Minibinder design against inner membrane protein DUF1819 from Rhodobacterales

Target sequence: MTLARGSGDIGADQPYKMSFTSGGLFLNESIDLAASYLKTSNWIETIALAQSEGLTSLPKEKSKRRVLREITNRLETLSDEELQFLVDTADRQEQRLLLWLSICRAYRLVREFAVEVVQDRYLAYQLEIPIESFDLFIEQKAEWDDTLASTADATRVRLRQVAFKIMREAGVISEDRRIQSTYLSTSLRALIEANTPSDLAVFPGVMAEGGKP

Starting binder: SERARRLRKMVIVVEAGLDRFMDGDEVDFDGLMEWVEEHGEEYVEDGDFDFDEDDQLLFLDAVTVAQKRRRQ

Co-folded model of the target and the binder:
Amino acid sequence: MTLARGSGDIGADQPYKMSFTSGGLFLNESIDLAASYLKTSNWIETIALAQSEGLTSLPKEKSKRRVLREITNRLETLSDEELQFLVDTADRQEQRLLLWLSICRAYRLVREFAVEVVQDRYLAYQLEIPIESFDLFIEQKAEWDDTLASTADATRVRLRQVAFKIMREAGVISEDRRIQSTYLSTSLRALIEANTPSDLAVFPGVMAEGGKP
Amino acid sequence: SERARRLRKMVIVVEAGLDRFMDGDEVDFDGLMEWVEEHGEEYVEDGDFDFDEDDQLLFLDAVTVAQKRRRQ
């Protein structure tokens, strides 16, 4: 069953989903799929169309299904208005930030890392974020979550690798892992706030508490 | 169980490919995963091997098993 946007079981405060281990941000592929969805208004039809006719930015046919599923899981977290903005209005950086948001919405683990580690370090003026910070974060959460505690070694390595790749591609961190201040245009900020104001916390430098950029 | 059966097949396929996708001690996960998707059927006795969009964690479990066996 394909989940409709804004309805039903979006990965809330339940067990951690760790299936984001494919590739990175998928910027071009995600925009192509979002544009297709805006025409069909149906994720099942959109995926079927992408599989049969292809997206120009996707690799081999077998890898295509895995990538399409991941992109769909992310984009399903965006409202129709956010998807329209992504495709029609956003500049390149705004596209990256919206896709970053979609991942934080889809994956509690990434959202919590973004807020509890990345934003926390940014607000403390600790702009460097060592790779070990992800490992420590997982270990701390694993003390209270059996799913994380039982995670295989290769899975933990891959989660860290993909999380940092996504953050780099989104502009949340630099190539040398320094946390970057992000900017939301007035229009984009308003769209996100209209949906879920607490989502602003995943953008370093955006949460307003005496420290507005 | 069905998952255990699928894992055993995945380990066979991953072990067949792992050395090709090592760079020192690091695994090229994307390369290996694509190789498994393309060639995995060739390494299973009955040809009954499938890699779908939900098998990423199963694949990573199999890599963990294969890496442990390689160190022995």
């Amino acid at each position: 069953m394909t989940l409709a946007r804004g309805s039903g079981d979006i990965g809330a405060d339940q067990p951690y989903k760790m299936s984001f281990t494919s590739g990175g941000l998928f910027l071009n592929e995600s925009i192509d799929l979002a544009a297709s969805y805006l025409k069909t208004s149906n994720w099942i039809e959109t995926i079927a169309l992408a599989q049969s006719e292809g997206l120009t930015s996707l690799p081999k046919e077998k890898s295509k299904r895995r990538v399409l599923r991941e992109i769909t899981n992310r984009l399903e977290t965006l409202s129709d208005e956010e998807l329209q903005f992504l495709v029609d209005t956003a500049d390149r950086q705004e596209q990256r930030l919206l896709l970053w948001l979609s991942i934080c919405r889809a994956y509690r683990l990434v959202r919590e890392f973004a807020v509890e580690v990345v934003q926390d370090r940014y607000l403390a003026y600790q702009l460097e974020i060592p790779i070990e910070s992800f490992d420590l974060f997982i270990e701390q959460k694993a003390e209270w979550d059996d799913t994380l505690a039982s995670t295989a070694d290769a899975t933990r390595v891959r989660l860290r690798q993909v999380a940092f790749k996504i953050m780099r591609e989104a502009g949340v961190i630099s190539e040398d892992r320094r946390i970057q201040s992000t900017y939301l245009s007035t229009s984009l900020r308003a769209l996100i706030e209209a949906n879920t104001p607490s989502d602003l916390a995943v953008f370093p430098g955006v949460m307003a508490e005496g420290g507005k950029p | 169980s069905e998952r255990a059966r699928r894992l055993r097949k995945m380990v066979i396929v991953v072990e067949a490919g792992l050395d090709r996708f090592m760079d020192g001690d690091e695994v090229d996960f994307d390369g290996l995963m694509e190789w498994v998707e393309e060639h995995g059927e060739e390494y299973v006795e009955d040809g009954d091997f499938d890699f779908d969009e939900d098998d990423q964690l199963l694949f990573l479990d199999a890599v963990t098993v294969a890496q442990k066996r390689r160190r022995q």

Every structure and binding outcome here is a computational prediction, and none comes from an assay.

Design 1. V63W replaces a valine in the binder's third helix that rests against target A154. Applied to the starting binder, it strongly disfavors predicted binding. The variant has no reliable docked arrangement, possibly because an indole is too bulky for this spot.

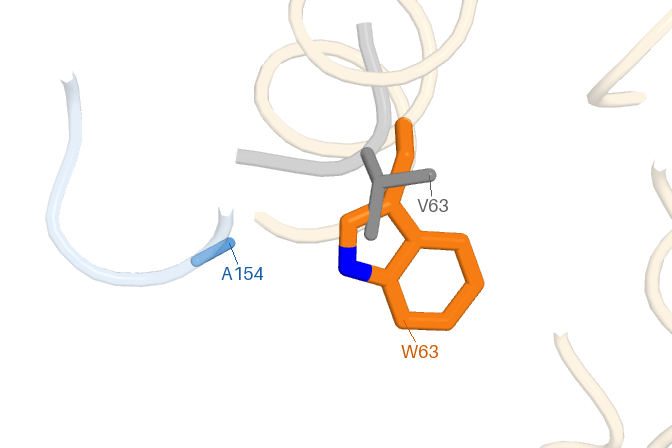
V63W beside target A154, with the old side chain gray, the new one orange and the target's residues blue. Here and below, any dashes link polar atoms that lie close in one sampled model; the text follows the consensus of the predictions, so the two can differ.

Design 2. Q56H and L57E alter neighbors in helix 3, where Q56 hydrogen-bonds to target S19, T21 and S22 and touches R66, and L57 lies against target M18. Together they are a large setback for predicted binding, leaving the binder's placement uncertain. Histidine may not reproduce the amide's bonds, and glutamate is a poor partner for methionine, but either could be responsible.

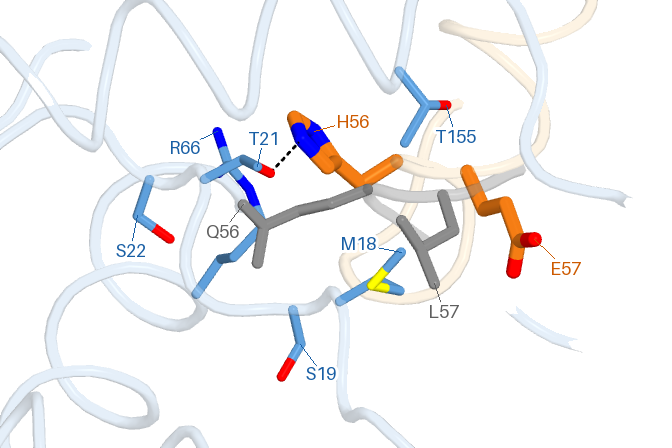
Q56H and L57E with target M18, S19, T21, S22, R66 and T155.

Design 3. F29L replaces a helix 2 ring that contacts target A154, V157 and R158. Predicted binding gets much worse. No dependable complex emerges, perhaps because leucine is too small to cover that stretch of target helix.

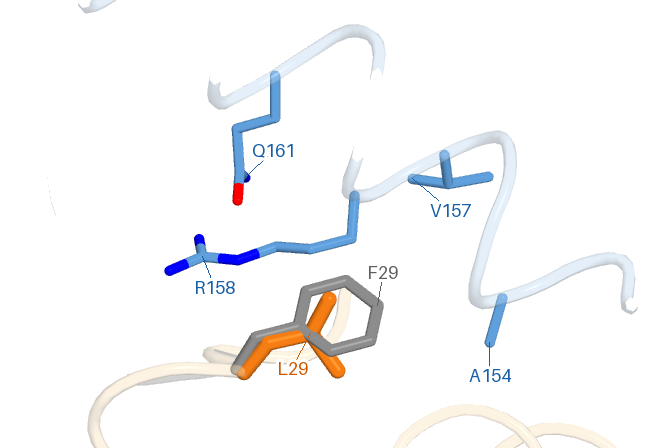
F29L laid onto the earlier design's pose, with target A154, V157, R158 and Q161.

Design 4. M33L changes a helix 2 residue lying against target R66, and D61E lengthens a helix 3 acid that grazes target A152 and T155. The pair favors modelled binding, giving a new working design. Both positions keep the same contacts, so the interface offers no explanation. Glutamate generally suits a helix better than aspartate, but neither replacement can be credited alone.

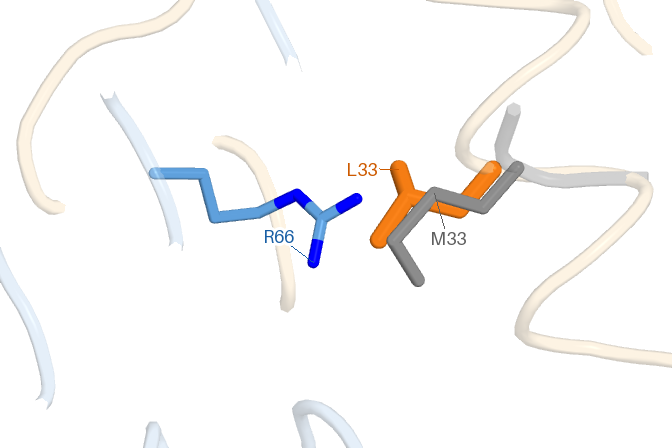
M33L next to target R66.

Design 5. D54E lengthens a helix 3 acid with no lasting target contact. Introduced into this binder, it is a predicted improvement and is carried forward. E54 makes no consistent contact either, but binder D50 gains a salt bridge and a backbone hydrogen bond to target R69, and binder F51 meets R66. Meanwhile Q56 lets go of target T21 and R66. The benefit looks indirect, perhaps a resettling of the start of helix 3.

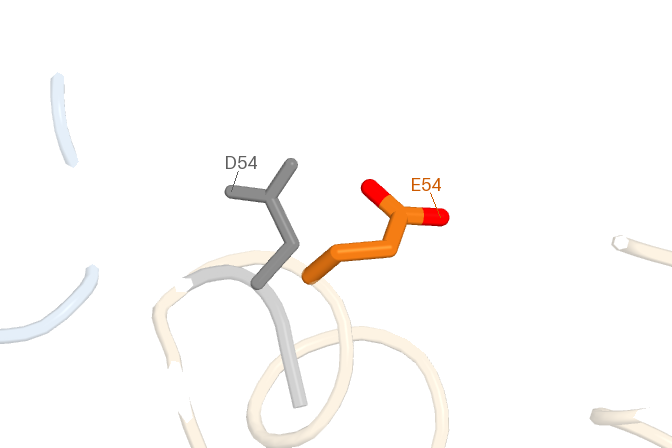
D54E, with no target residue close enough to be drawn.

Design 6. E34Y and E38Q remove acids from helix 2, where E34 brushes target S63 and R66 and E38 brushes K60. With these replacements, computed binding gets worse. Y34 only skims P59, K60 and S63, while Q38 settles against K60. Losing negative charge near basic target residues may cost more than that contact returns, though the two effects cannot be separated.

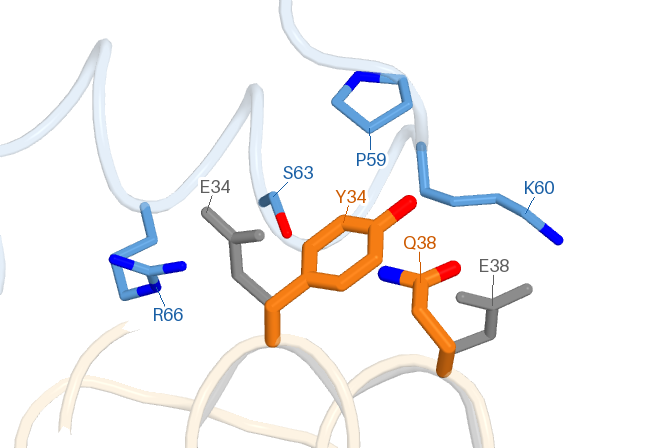
E34Y and E38Q with target P59, K60, S63 and R66.

Design 7. Q56W replaces the helix 3 glutamine that now hydrogen-bonds to target S22. Applied to the working design, it heavily disfavors predicted binding. W56 lies against T21 and S22 and hydrogen-bonds to T21, while binder E53 bonds to the backbone of target M18. The S22 bond is gone, however, and this polar loop probably suits a slim, flexible amide better than a rigid ring.

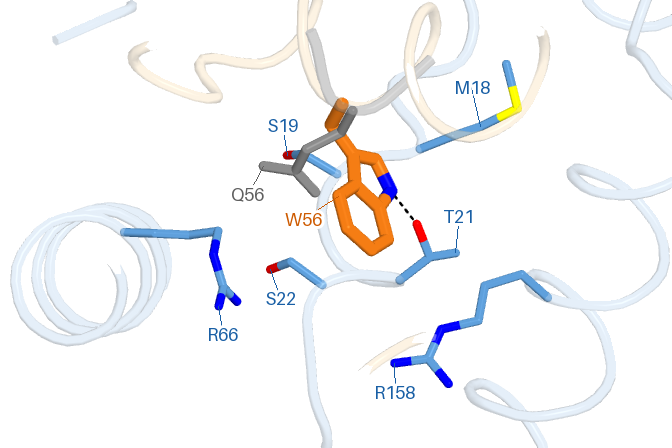
Q56W among target M18, S19, T21, S22, R66 and R158.

Design 8. E53S shortens a helix 3 residue that leans on target S19. It is a setback for modelled binding. S53 makes only glancing contact with S19 and R69. Binder Q56 regains target R66, but D50 loses its bonds to R69 and F51 leaves R66. Serine seems too short to make up for those losses.

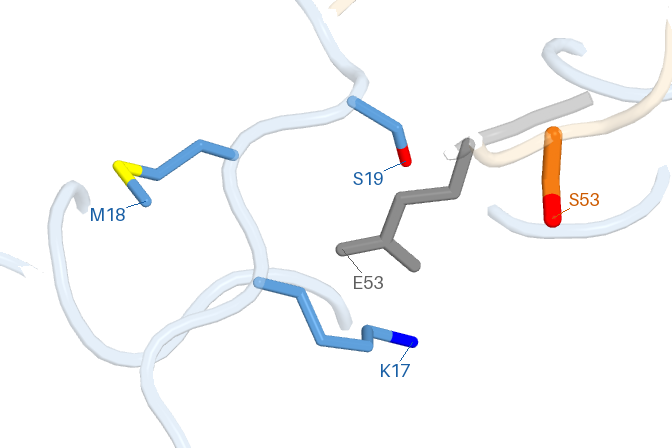
E53S near target K17, M18 and S19.

Design 9. V63A trims the helix 3 valine that meets target A154. Predicted binding gets far worse, and the binder finds no convincing placement. Since tryptophan also fares badly here, the likely need is a close fit, with alanine too small and tryptophan too large.

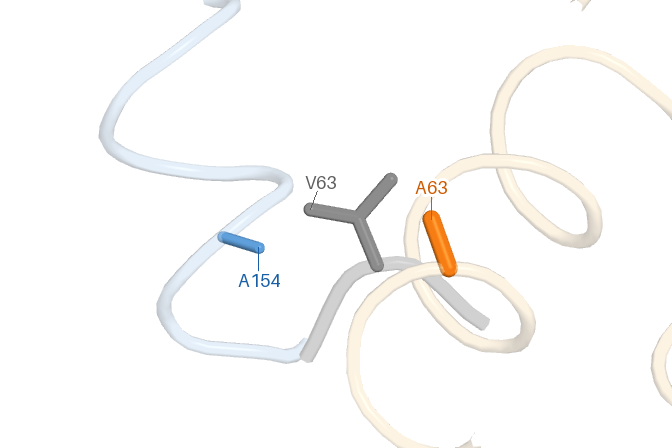
V63A beside target A154.

Design 10. K68R changes a lysine late in helix 3 that just reaches target D153. It is about binding-neutral in the prediction and is not kept. R68 forms a salt bridge with D153, which binder T64 now touches too. Salt bridges at an exposed edge often gain little over contact with water, which may be the case here.

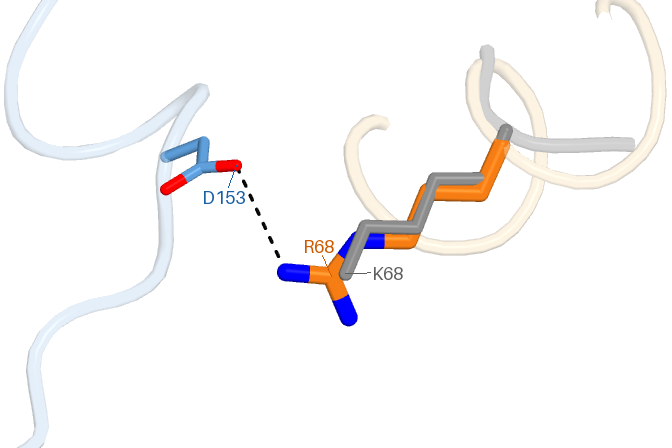
R68 from the K68R replacement, with target D153.

Design 11. D52I replaces a binder loop residue that grazes target R69, and L57I reshapes the helix 3 contact with M18. In this binder they are a major predicted setback. I57 still meets M18, while I52 has no persistent partner. Binder E53 gains a hydrogen bond to target N73 and Q56 touches R66, but D50 and F51 lose their bonds to R69. A disturbed loop is plausible, as is a β-branched residue straining the helix.

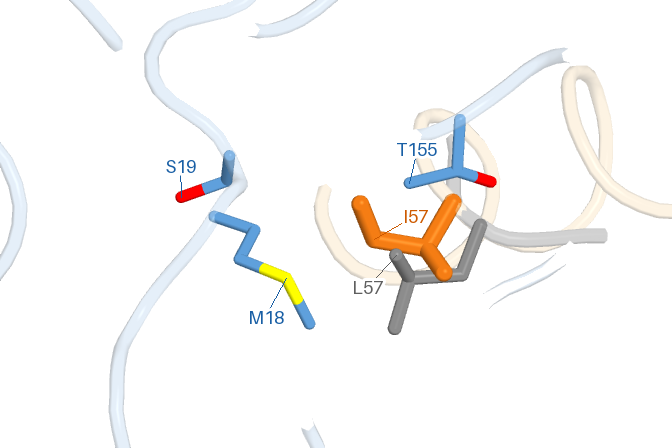
L57I with target M18, S19 and T155.

Design 12. E53Y puts an aromatic ring in place of the helix 3 glutamate resting on target S19. Computed binding gets better, and this becomes the working design. Y53 hydrogen-bonds to target S19, E70, N73 and Y107 and nestles against S19, R66, R69 and E70. Binder Q56 picks up R66 and the S19 backbone, although D50 releases R69 and E37 leaves K62. Tyrosine probably fills space that serine and glutamate leave open, with a ring for the arginines and a hydroxyl for the polar groups.

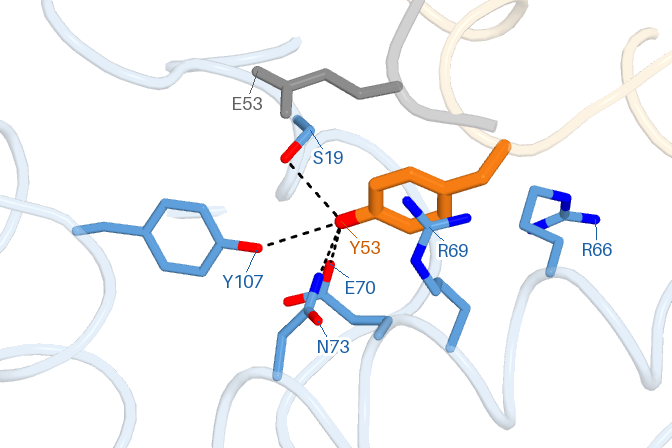
E53Y, with the old binder laid onto the new pose, among target S19, R66, R69, E70, N73 and Y107.

Design 13. E34Q removes the charge from a helix 2 residue in light contact with target S63 and R66. It is roughly neutral for predicted binding, so E34 stays. Q34 only brushes S63. This charge appears dispensable, which points to tyrosine's bulk or to E38Q in design 6 without deciding between them.

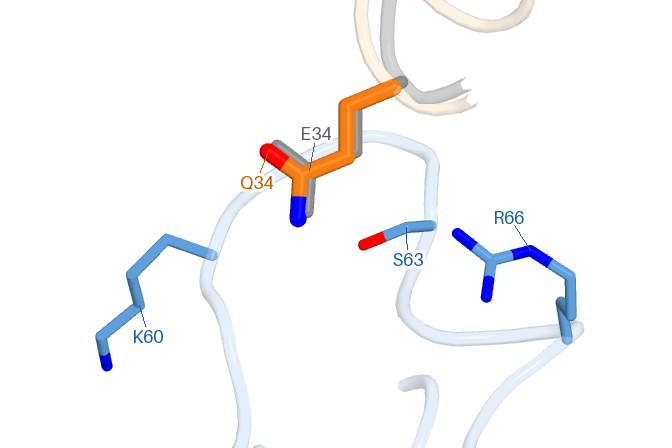
E34Q near target K60, S63 and R66.

Design 14. D30H replaces a helix 2 acid that forms a salt bridge with target R158 and hydrogen-bonds to the G23 backbone. It is a severe setback for modelled binding, and no trustworthy binding mode remains. Histidine is larger and lacks the negative charge, so it probably cannot serve both partners.

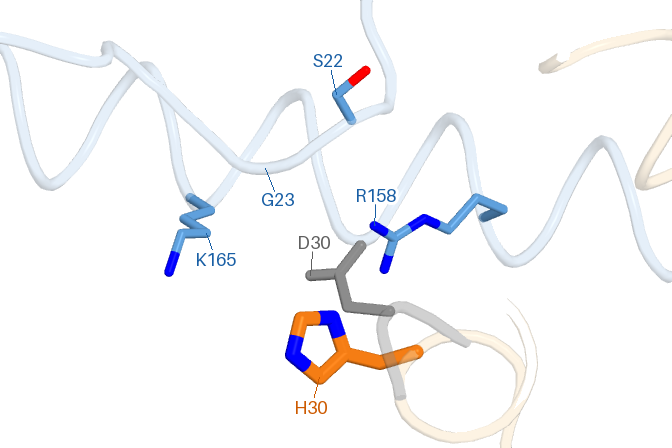
D30H with target S22, G23, R158 and K165.

Design 15. L60S and E61Q alter helix 3, where L60 sits against target T21, T155 and R158, and E61 skims A152 and T155. Predicted binding gets much worse, with the docking left unresolved. Losing leucine's hydrophobic bulk is the likelier cause, though neither replacement is tested alone.

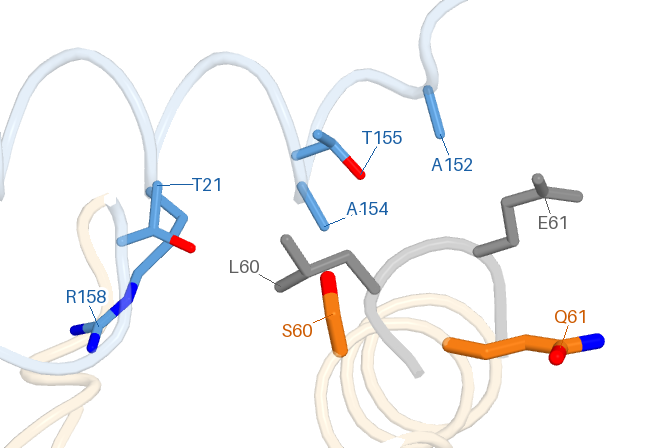
L60S and E61Q with target T21, A152, A154, T155 and R158.

Design 16. F29L returns in the current working design, where the helix 2 ring covers target A154, V157, R158 and Q161. It sharply disfavors predicted binding. L29 retains only R158. Binder D30 gains a salt bridge to target K165, but L57, V63 and T64 lose their hold on M18, A154 and A152, respectively. The ring thus seems to help seat helix 3 as well.

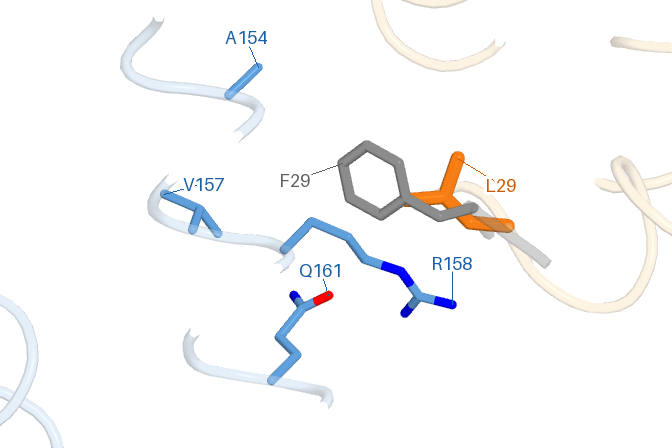
F29L with target A154, V157, R158 and Q161.

The best overall is design 12, which carries M33L, E53Y, D54E and D61E. It is predicted to bind far better than the starting binder, with a confidently modelled interface in which E54 now forms a salt bridge with target R69.

Final binder: SERARRLRKMVIVVEAGLDRFMDGDEVDFDGLLEWVEEHGEEYVEDGDFDFDYEDQLLFLEAVTVAQKRRRQ

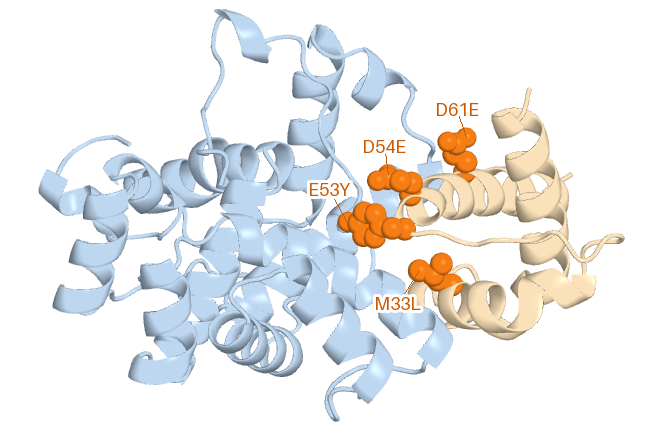
The whole final complex, with the target pale blue, the binder pale orange and the side chains that differ from the start as orange spheres.

Against the target's A154–Q161 helix, the predictions favor closely fitted hydrophobic side chains on the binder: an aromatic ring at 29, a medium-sized residue such as valine at 63 and, on less direct evidence, leucine at 60. They also favor aspartate at 30, pairing with target R158.

Around the target's M18–S22 loop and R66–N73 helix, they favor tyrosine at binder position 53 and glutamine at 56. Binder L57 covers target M18, while L33 and E37 engage R66. Glutamate is preferred to aspartate at 54, and the charge at 34 and the choice of lysine or arginine at 68 matter little.

The changes to avoid are shrinking 29 or 53, making 63 much larger or smaller, and putting a ring at 30 or 56. A new contact alone is no reason to expect stronger binding, especially if it displaces one of these.